# Minibinder design against a Lachnospiraceae HNH nuclease domain-containing protein

The target is an HNH nuclease domain-containing protein from Lachnospiraceae.

Target sequence: MLEKYNAAVYREKYPISVEILHKAYIDEGKTLKEMCNIIGVTSPITVSKILKAYGFDTNKNSKATNQTKNGRTDKEFKQLLIEEYVKNRRSIDSIAQELSVSNRTILNYLKRYGISRRSRNEKSSCFTGGRNICSNGYVEIIVPGHPATNARGYVYEHRIVAEKKLGRYLRSDEVVHHIDGNKTNNSPDNLIVLSNEDHATLHALLKSGMSYEDAIREVLL

Starting binder sequence: SEVARLERRLYKMRVLIRAQRQLLAEAREAGESPELQQKYADELRDSMRAYRKYMRYLAAARRRAQ

Structure prediction before any mutation:
Amino acid sequence: MLEKYNAAVYREKYPISVEILHKAYIDEGKTLKEMCNIIGVTSPITVSKILKAYGFDTNKNSKATNQTKNGRTDKEFKQLLIEEYVKNRRSIDSIAQELSVSNRTILNYLKRYGISRRSRNEKSSCFTGGRNICSNGYVEIIVPGHPATNARGYVYEHRIVAEKKLGRYLRSDEVVHHIDGNKTNNSPDNLIVLSNEDHATLHALLKSGMSYEDAIREVLL
Amino acid sequence: SEVARLERRLYKMRVLIRAQRQLLAEAREAGESPELQQKYADELRDSMRAYRKYMRYLAAARRRAQ
């Protein structure tokens, strides 16, 4: 039954070079439909299964990051654990009881997903809110449960403020622009969300000598 | 309500079960040790048994809410 995915069977049936898949899918950014001709199949669904069999992440957002064989970070259960354990601060015991599994099962998934355990090598059971200015000039804060946290649990403050204004998480093609150019001024009225394309356009217009007000008007209107 | 609470729990259990199925499938494809594969299979079996139990609780709760 095709319900049980079998990567070894797919690799055997479709013996294509990982380097060819990487070049087409990651480096050149080809769609699943475009990949059909390269692999010699008619269905993008089959292409997706082949890419998964060779370790590629077929999630649309993950493709935008150009990650390789470890691009399976957007799993449903990972997102659930981030929401419950990190964002909502639920205990491992509470989550395990709700799901009818052992605490060790939850711990193992946290480890697999790279989610830091709150009590491991820490003295506090709750987030204490460190604020740090990175070498690139941006302000970072600790925000439990945010999907964009780095390995130390920090996320850019401007991202948090902008997402609060939007009422949603930023998309992978969106950036936050500081209107006054001051990377530490994260007042909501100083932040604007632009697509990568619009942000590049804005910078090009400013470099050409256009005033900031005119350039913003051109990009937003 | 009791029905809404059970529905949320069962949703989260389905998300876990999908992850367990994927983990077991990946372990088999990668040729992980038989002990690890059996551990994952046992965990999936136990989760499915629990899921069926809570489906019965939901059915009973829905009848009480009539």

All structures and effects on binding described here are computed, and none has been measured.

## 1. V15→A and E26→S

The first mutant combines V15→A and E26→S in the binder's first helix, and it ranks far worse than the template, the best design so far, which here is the starting binder. No reliable bound structure emerges. In the template, V15 rests against target E76, F77 and L80, while E26 has no consistent partner. Shrinking valine to alanine may leave that patch poorly filled, although the two edits cannot be judged separately.

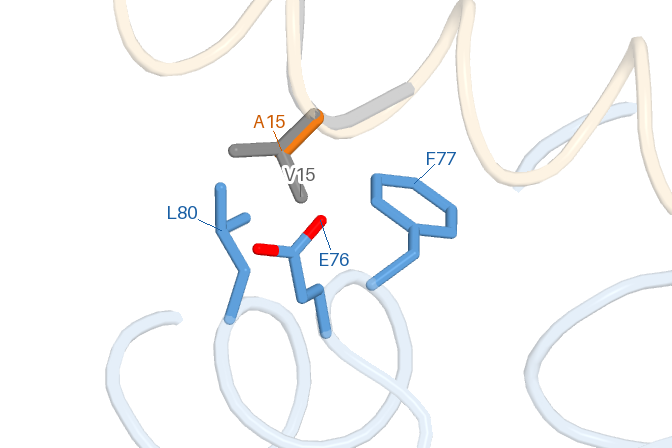
V15→A on the template's pose beside target E76, F77 and L80, with the old side chain in gray, the new one in orange and target residues in blue. The close-ups each come from a single predicted structure, whose polar contacts are dashed; the description keeps to bonds found in a majority of the models.

## 2. R28→Q and E29→L

Together, R28→Q and E29→L are predicted to weaken binding sharply. Neither original residue, both in the binder's first helix, holds a steady contact with the target, yet the mutant cannot be placed with confidence. The edits remove two charges and add a hydrophobic side chain, but the contacts do not explain the loss.

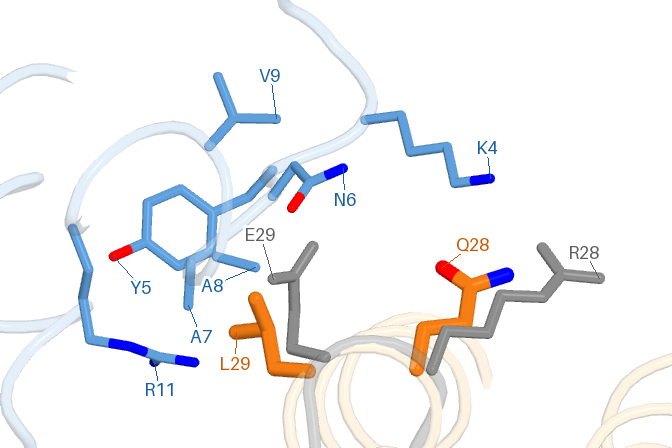
R28→Q and E29→L on the template's pose, with target residues K4 through V9 and R11.

## 3. Y40→S

With Y40→S in its second helix, the binder ranks better, and this mutant becomes the template. The tyrosine only grazes target R112, and the serine has no lasting target contact. The binder shifts on the target, so removing the bulky ring may allow a more favorable seating, though no new contact accounts for the gain.

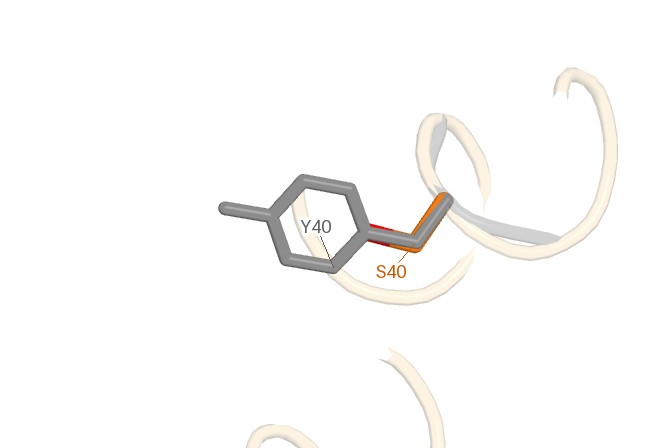
Y40→S, with the earlier binder laid onto the new pose and no target residue near enough to draw.

## 4. V15→I and L23→V

The pair V15→I and L23→V, both in the first helix, is superior by the score, and both edits are carried forward. Binder I15 meets the same target residues as the valine, E76, F77 and L80, with one more carbon to bury. Binder V23 retains the leucine's contact with target R112 and adds target Y109. As the pose adjusts, binder L16 loses its own contact with Y109. Closer hydrophobic packing at either edited site could be responsible, so neither edit gets the credit alone.

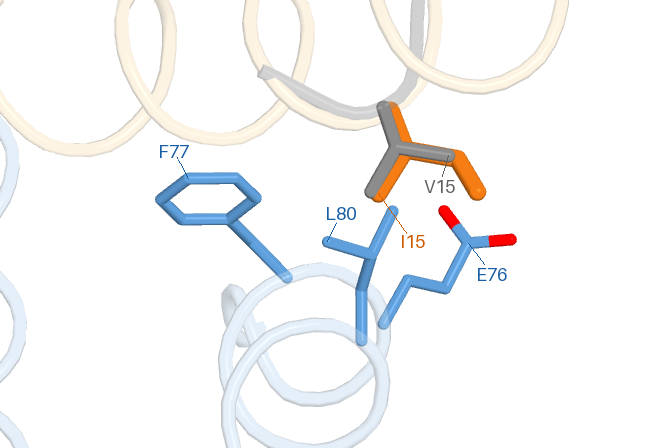
V15→I beside target E76, F77 and L80, with the earlier binder laid onto the new pose.

## 5. L16→I

L16→I is predicted to weaken binding greatly, and the leucine stays. In the template, this first-helix residue lies against target F77 and L99, whereas the mutant yields no trustworthy pose. Isoleucine has the same volume as leucine but branches at the β-carbon, next to the backbone. The result suggests that this site needs a particular shape as well as hydrophobicity.

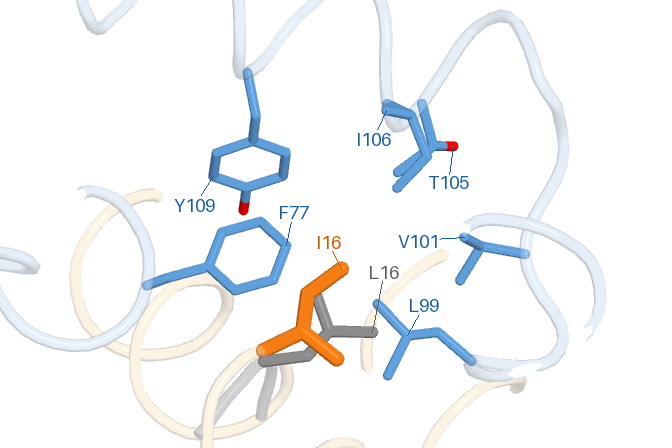
L16→I on the template's pose, among target F77, L99, V101, T105, I106 and Y109.

## 6. Q20→M

Q20→M, one turn further along the helix, is predicted to strengthen binding and joins the template. The glutamine just brushes target Y109, and the methionine lightly touches target V101, T105 and Y109. A flexible, nonpolar chain plausibly suits this largely hydrophobic surface better than an amide does. The binder also resettles, bringing its L16 against target Y109, its R18 against target T73 and its Q22 against target N70. Some of the benefit may come from those contacts.

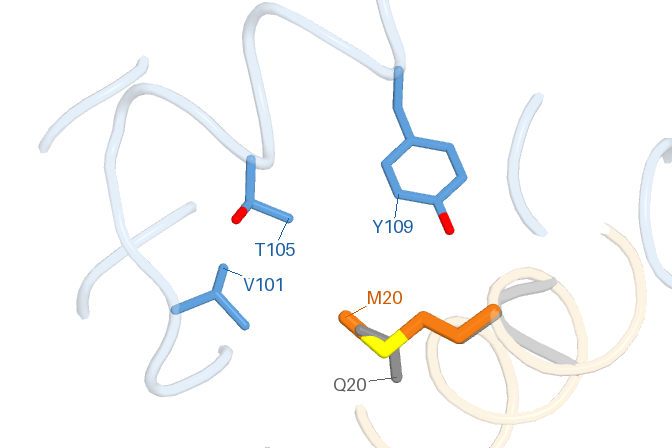
Q20→M near target V101, T105 and Y109, with the earlier binder laid onto the new pose.

## 7. E26→D

The E26→D mutant ranks about level with the template, which is retained. By now, binder E26 forms a salt bridge with target R112. Aspartate keeps the charge but is one carbon shorter and makes only marginal contact with the arginine. In the shifted pose, binder Q22 trades target N70 for T73, and binder R18 loses its packing on T73. The salt bridge appears to be dispensable, at least when an acid remains here.

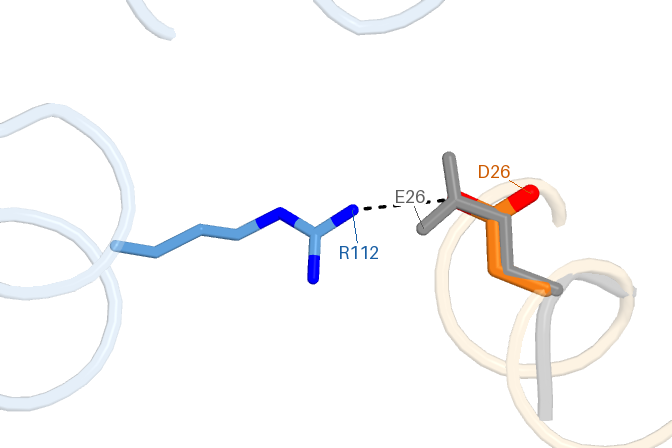
E26→D next to target R112, with the earlier binder laid onto the new pose.

## 8. M20→K and Q22→N

Combining M20→K with Q22→N gives a mutant that is far inferior by the score. It has no dependable pose to compare with the template, where binder M20 skims target V101, T105 and Y109 and binder Q22 leans on target N70 and D74. Lysine would bring a charge to a mostly nonpolar surface, and asparagine may be too short to reach the glutamine's partners. Either or both could cause the drop.

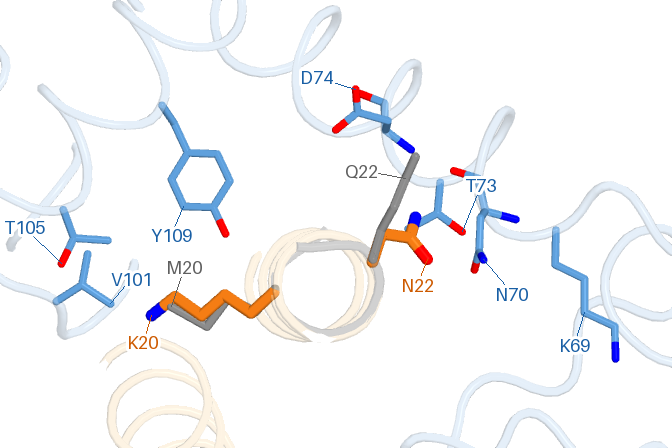
M20→K and Q22→N on the template's pose, with target K69, N70, T73, D74, V101, T105 and Y109.

## 9. L16→M

L16→M leaves predicted binding essentially unchanged, so the template keeps its leucine. That leucine now contacts target F77, L99, V101 and Y109, and methionine preserves all but Y109. The pose moves, and binder Q22 parts from target N70. Like leucine, methionine is hydrophobic and unbranched at the β-carbon, which may be why it fits where isoleucine does not.

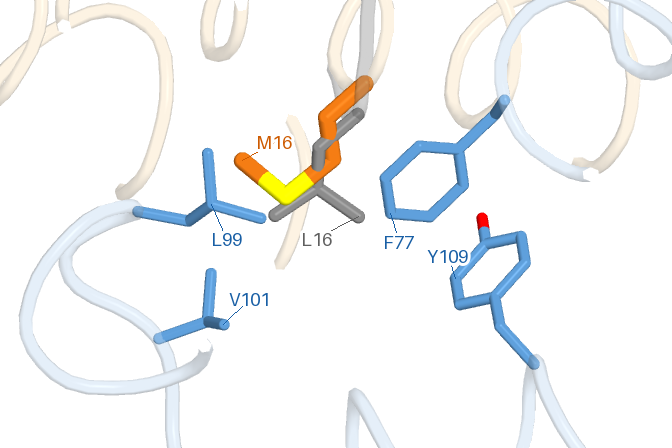
L16→M among target F77, L99, V101 and Y109.

## 10. A19→I

After A19→I, the binder ranks much worse. The alanine, in the first helix, sits against target F77 and Y109. Isoleucine keeps both and also reaches target T73 and D74, but the pose changes and binder V23 comes away from target R112. The larger side chain probably acts as a wedge where the helix needs to lie close, so touching more residues does not bring a better fit.

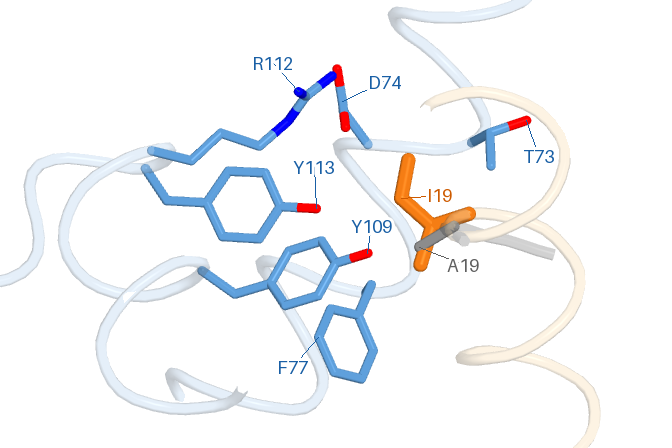
A19→I with target T73, D74, F77, Y109, R112 and Y113, the earlier binder laid onto the new pose.

## 11. M20→I

A large loss of binding is predicted for M20→I. Of the methionine's light contacts with target V101, T105 and Y109, isoleucine retains only the last. The binder shifts, and its L16 no longer packs against Y109. Since isoleucine is also nonpolar and does far worse, methionine's advantage seems to depend on its reach and flexibility too.

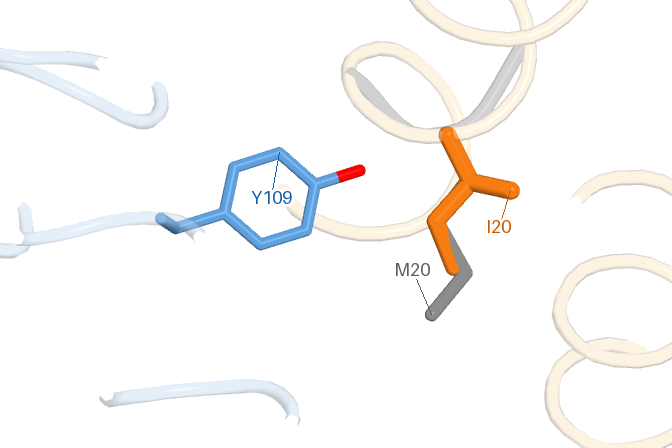
M20→I beside target Y109, with the earlier binder laid onto the new pose.

## 12. L16→T

By the score, L16→T is greatly inferior to the template. The leucine's packing against target F77, L99, V101 and Y109 gives way to an uncertain placement of the whole binder. Threonine is smaller, carries a hydroxyl and shares isoleucine's β-branch, all likely drawbacks in this hydrophobic site.

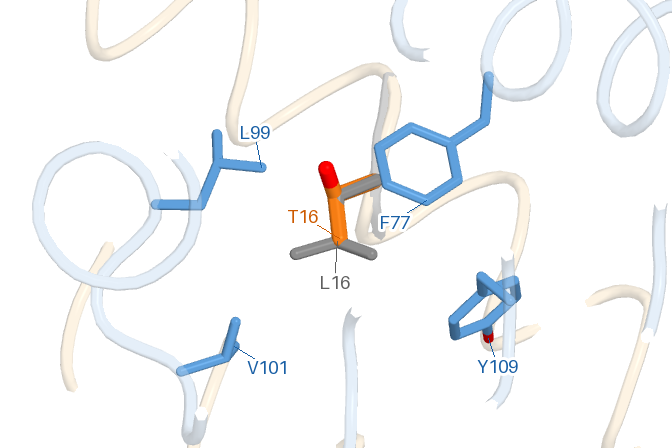
L16→T on the template's pose, surrounded by target F77, L99, V101 and Y109.

## 13. R21→S

R21→S makes no real difference to the ranking and is not carried forward. Binder R21, in the first helix, forms a salt bridge with target D27, outside the main binding patch. Serine gives this up and only glances off target D57, while binder Q22 loses target N70 as the pose shifts. The ion pair seems to contribute little, as is common for those exposed to water.

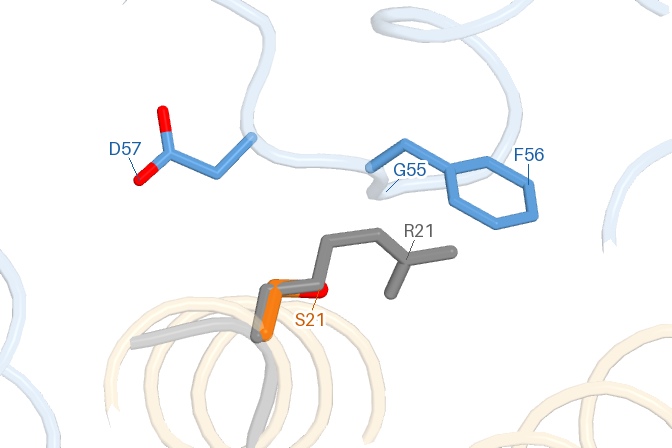
R21→S near target G55, F56 and D57, with the earlier binder laid onto the new pose.

## 14. L16→E

The L16→E mutant falls far below the template in rank, and no convincing complex is modelled. The edit puts a carboxylate where leucine nestles among target F77, L99, V101 and Y109. Glutamate has no β-branch, so the likelier problem is the cost of burying a charge among uncharged side chains.

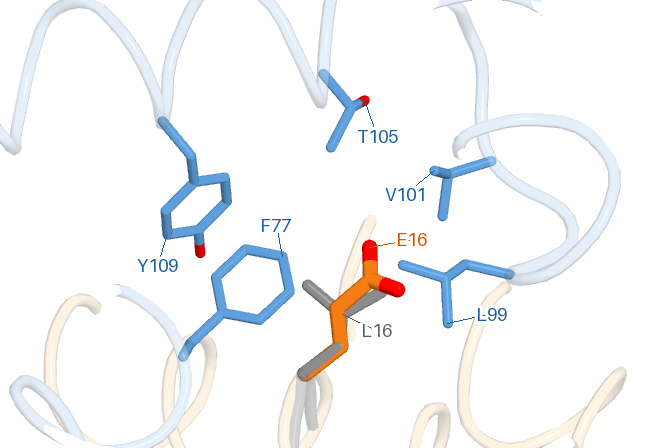
L16→E on the template's pose, with target F77, L99, V101, T105 and Y109.

## 15. Y57→F

Y57→F, which removes a hydroxyl in the second helix, is predicted to strengthen binding, and the mutant becomes the template. Neither ring makes steady contact with the target. The pose shifts and binder Q22 loses target N70, which does not explain the improvement. An indirect effect through the binder's own packing is possible.

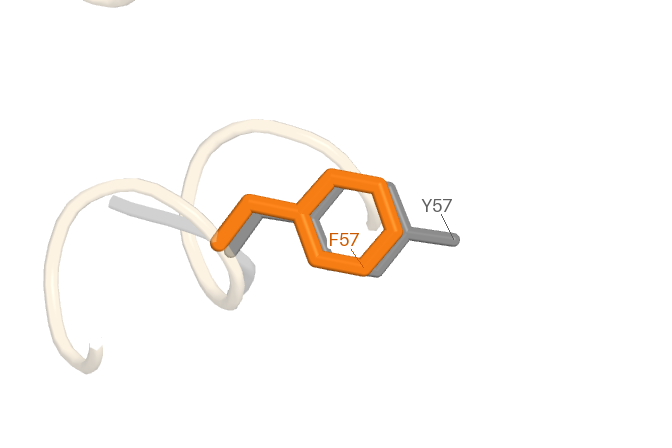
Y57→F, with no target residue close enough to appear.

## 16. V23→Y and A50→I

With V23→Y and A50→I, the binder ranks far worse, and the template stands. Binder V23 lies against target Y109 and R112, but tyrosine keeps only R112. In the second helix, A50 scarcely reaches target S100, a loop residue, while isoleucine packs against it. Both edits add bulk, and either the lost Y109 contact or crowding at the loop could be to blame.

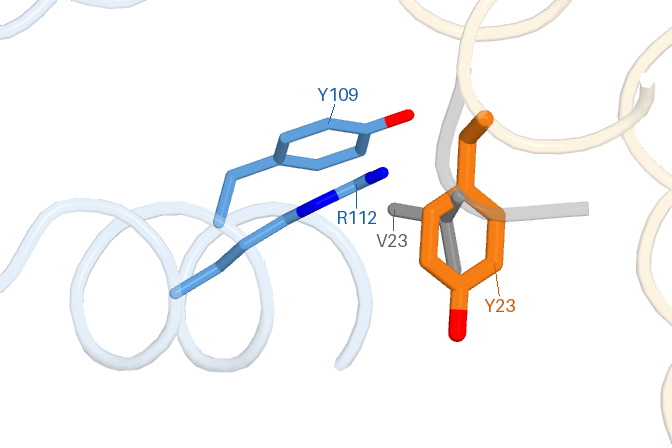
V23→Y beside target Y109 and R112.

## The best design

The best design is mutant 15, which carries V15→I, Q20→M, L23→V, Y40→S and Y57→F. It ranks far better than the starting binder, and its interface is predicted with confidence.

Final binder sequence: SEVARLERRLYKMRILIRAMRQVLAEAREAGESPELQQKSADELRDSMRAYRKYMRFLAAARRRAQ

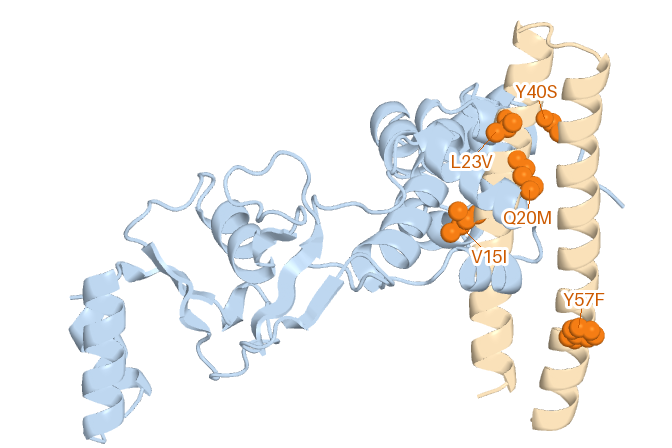
The final complex, with the target in pale blue, the binder in pale orange and side chains that differ from the start as orange spheres.

## What the target wants from a binder

The predictions favor a binder whose first helix lays a closely fitted hydrophobic face on target F77, L80, L99 and Y109. Binder M13 covers L99, I15 meets E76, F77 and L80, and L16 spans F77, L99 and Y109. At binder position 16, leucine or methionine is favored, while β-branched or charged side chains fare badly. Position 19, against target F77, prefers small alanine to isoleucine. Position 20 does best with flexible methionine, although it has no firm contact in the final model. Isoleucine at 15 and valine at 23, the latter against target Y109 and R112, are supported as a pair.

Polar residues border this face. Binder K12 forms salt bridges with target E84 and E98, despite lying near the like-charged target R90, and binder R9 hydrogen-bonds to the backbone of E98. Binder R18 pairs with target E76, binder Q22 rests on target D74, and binder E26 pairs with target R112. The contributions of R9, K12 and R18 are untested, while edits that break a salt bridge at binder position 21 or 26 leave the ranking about the same.

Away from the contact face, the predictions favor serine at binder position 40 and phenylalanine at 57, and they disfavor changing R28 and E29 together to glutamine and leucine, for reasons the contacts do not reveal. The clearest things to avoid are charge or β-branching at position 16, extra bulk at 19 and a shorter, branched side chain at 20.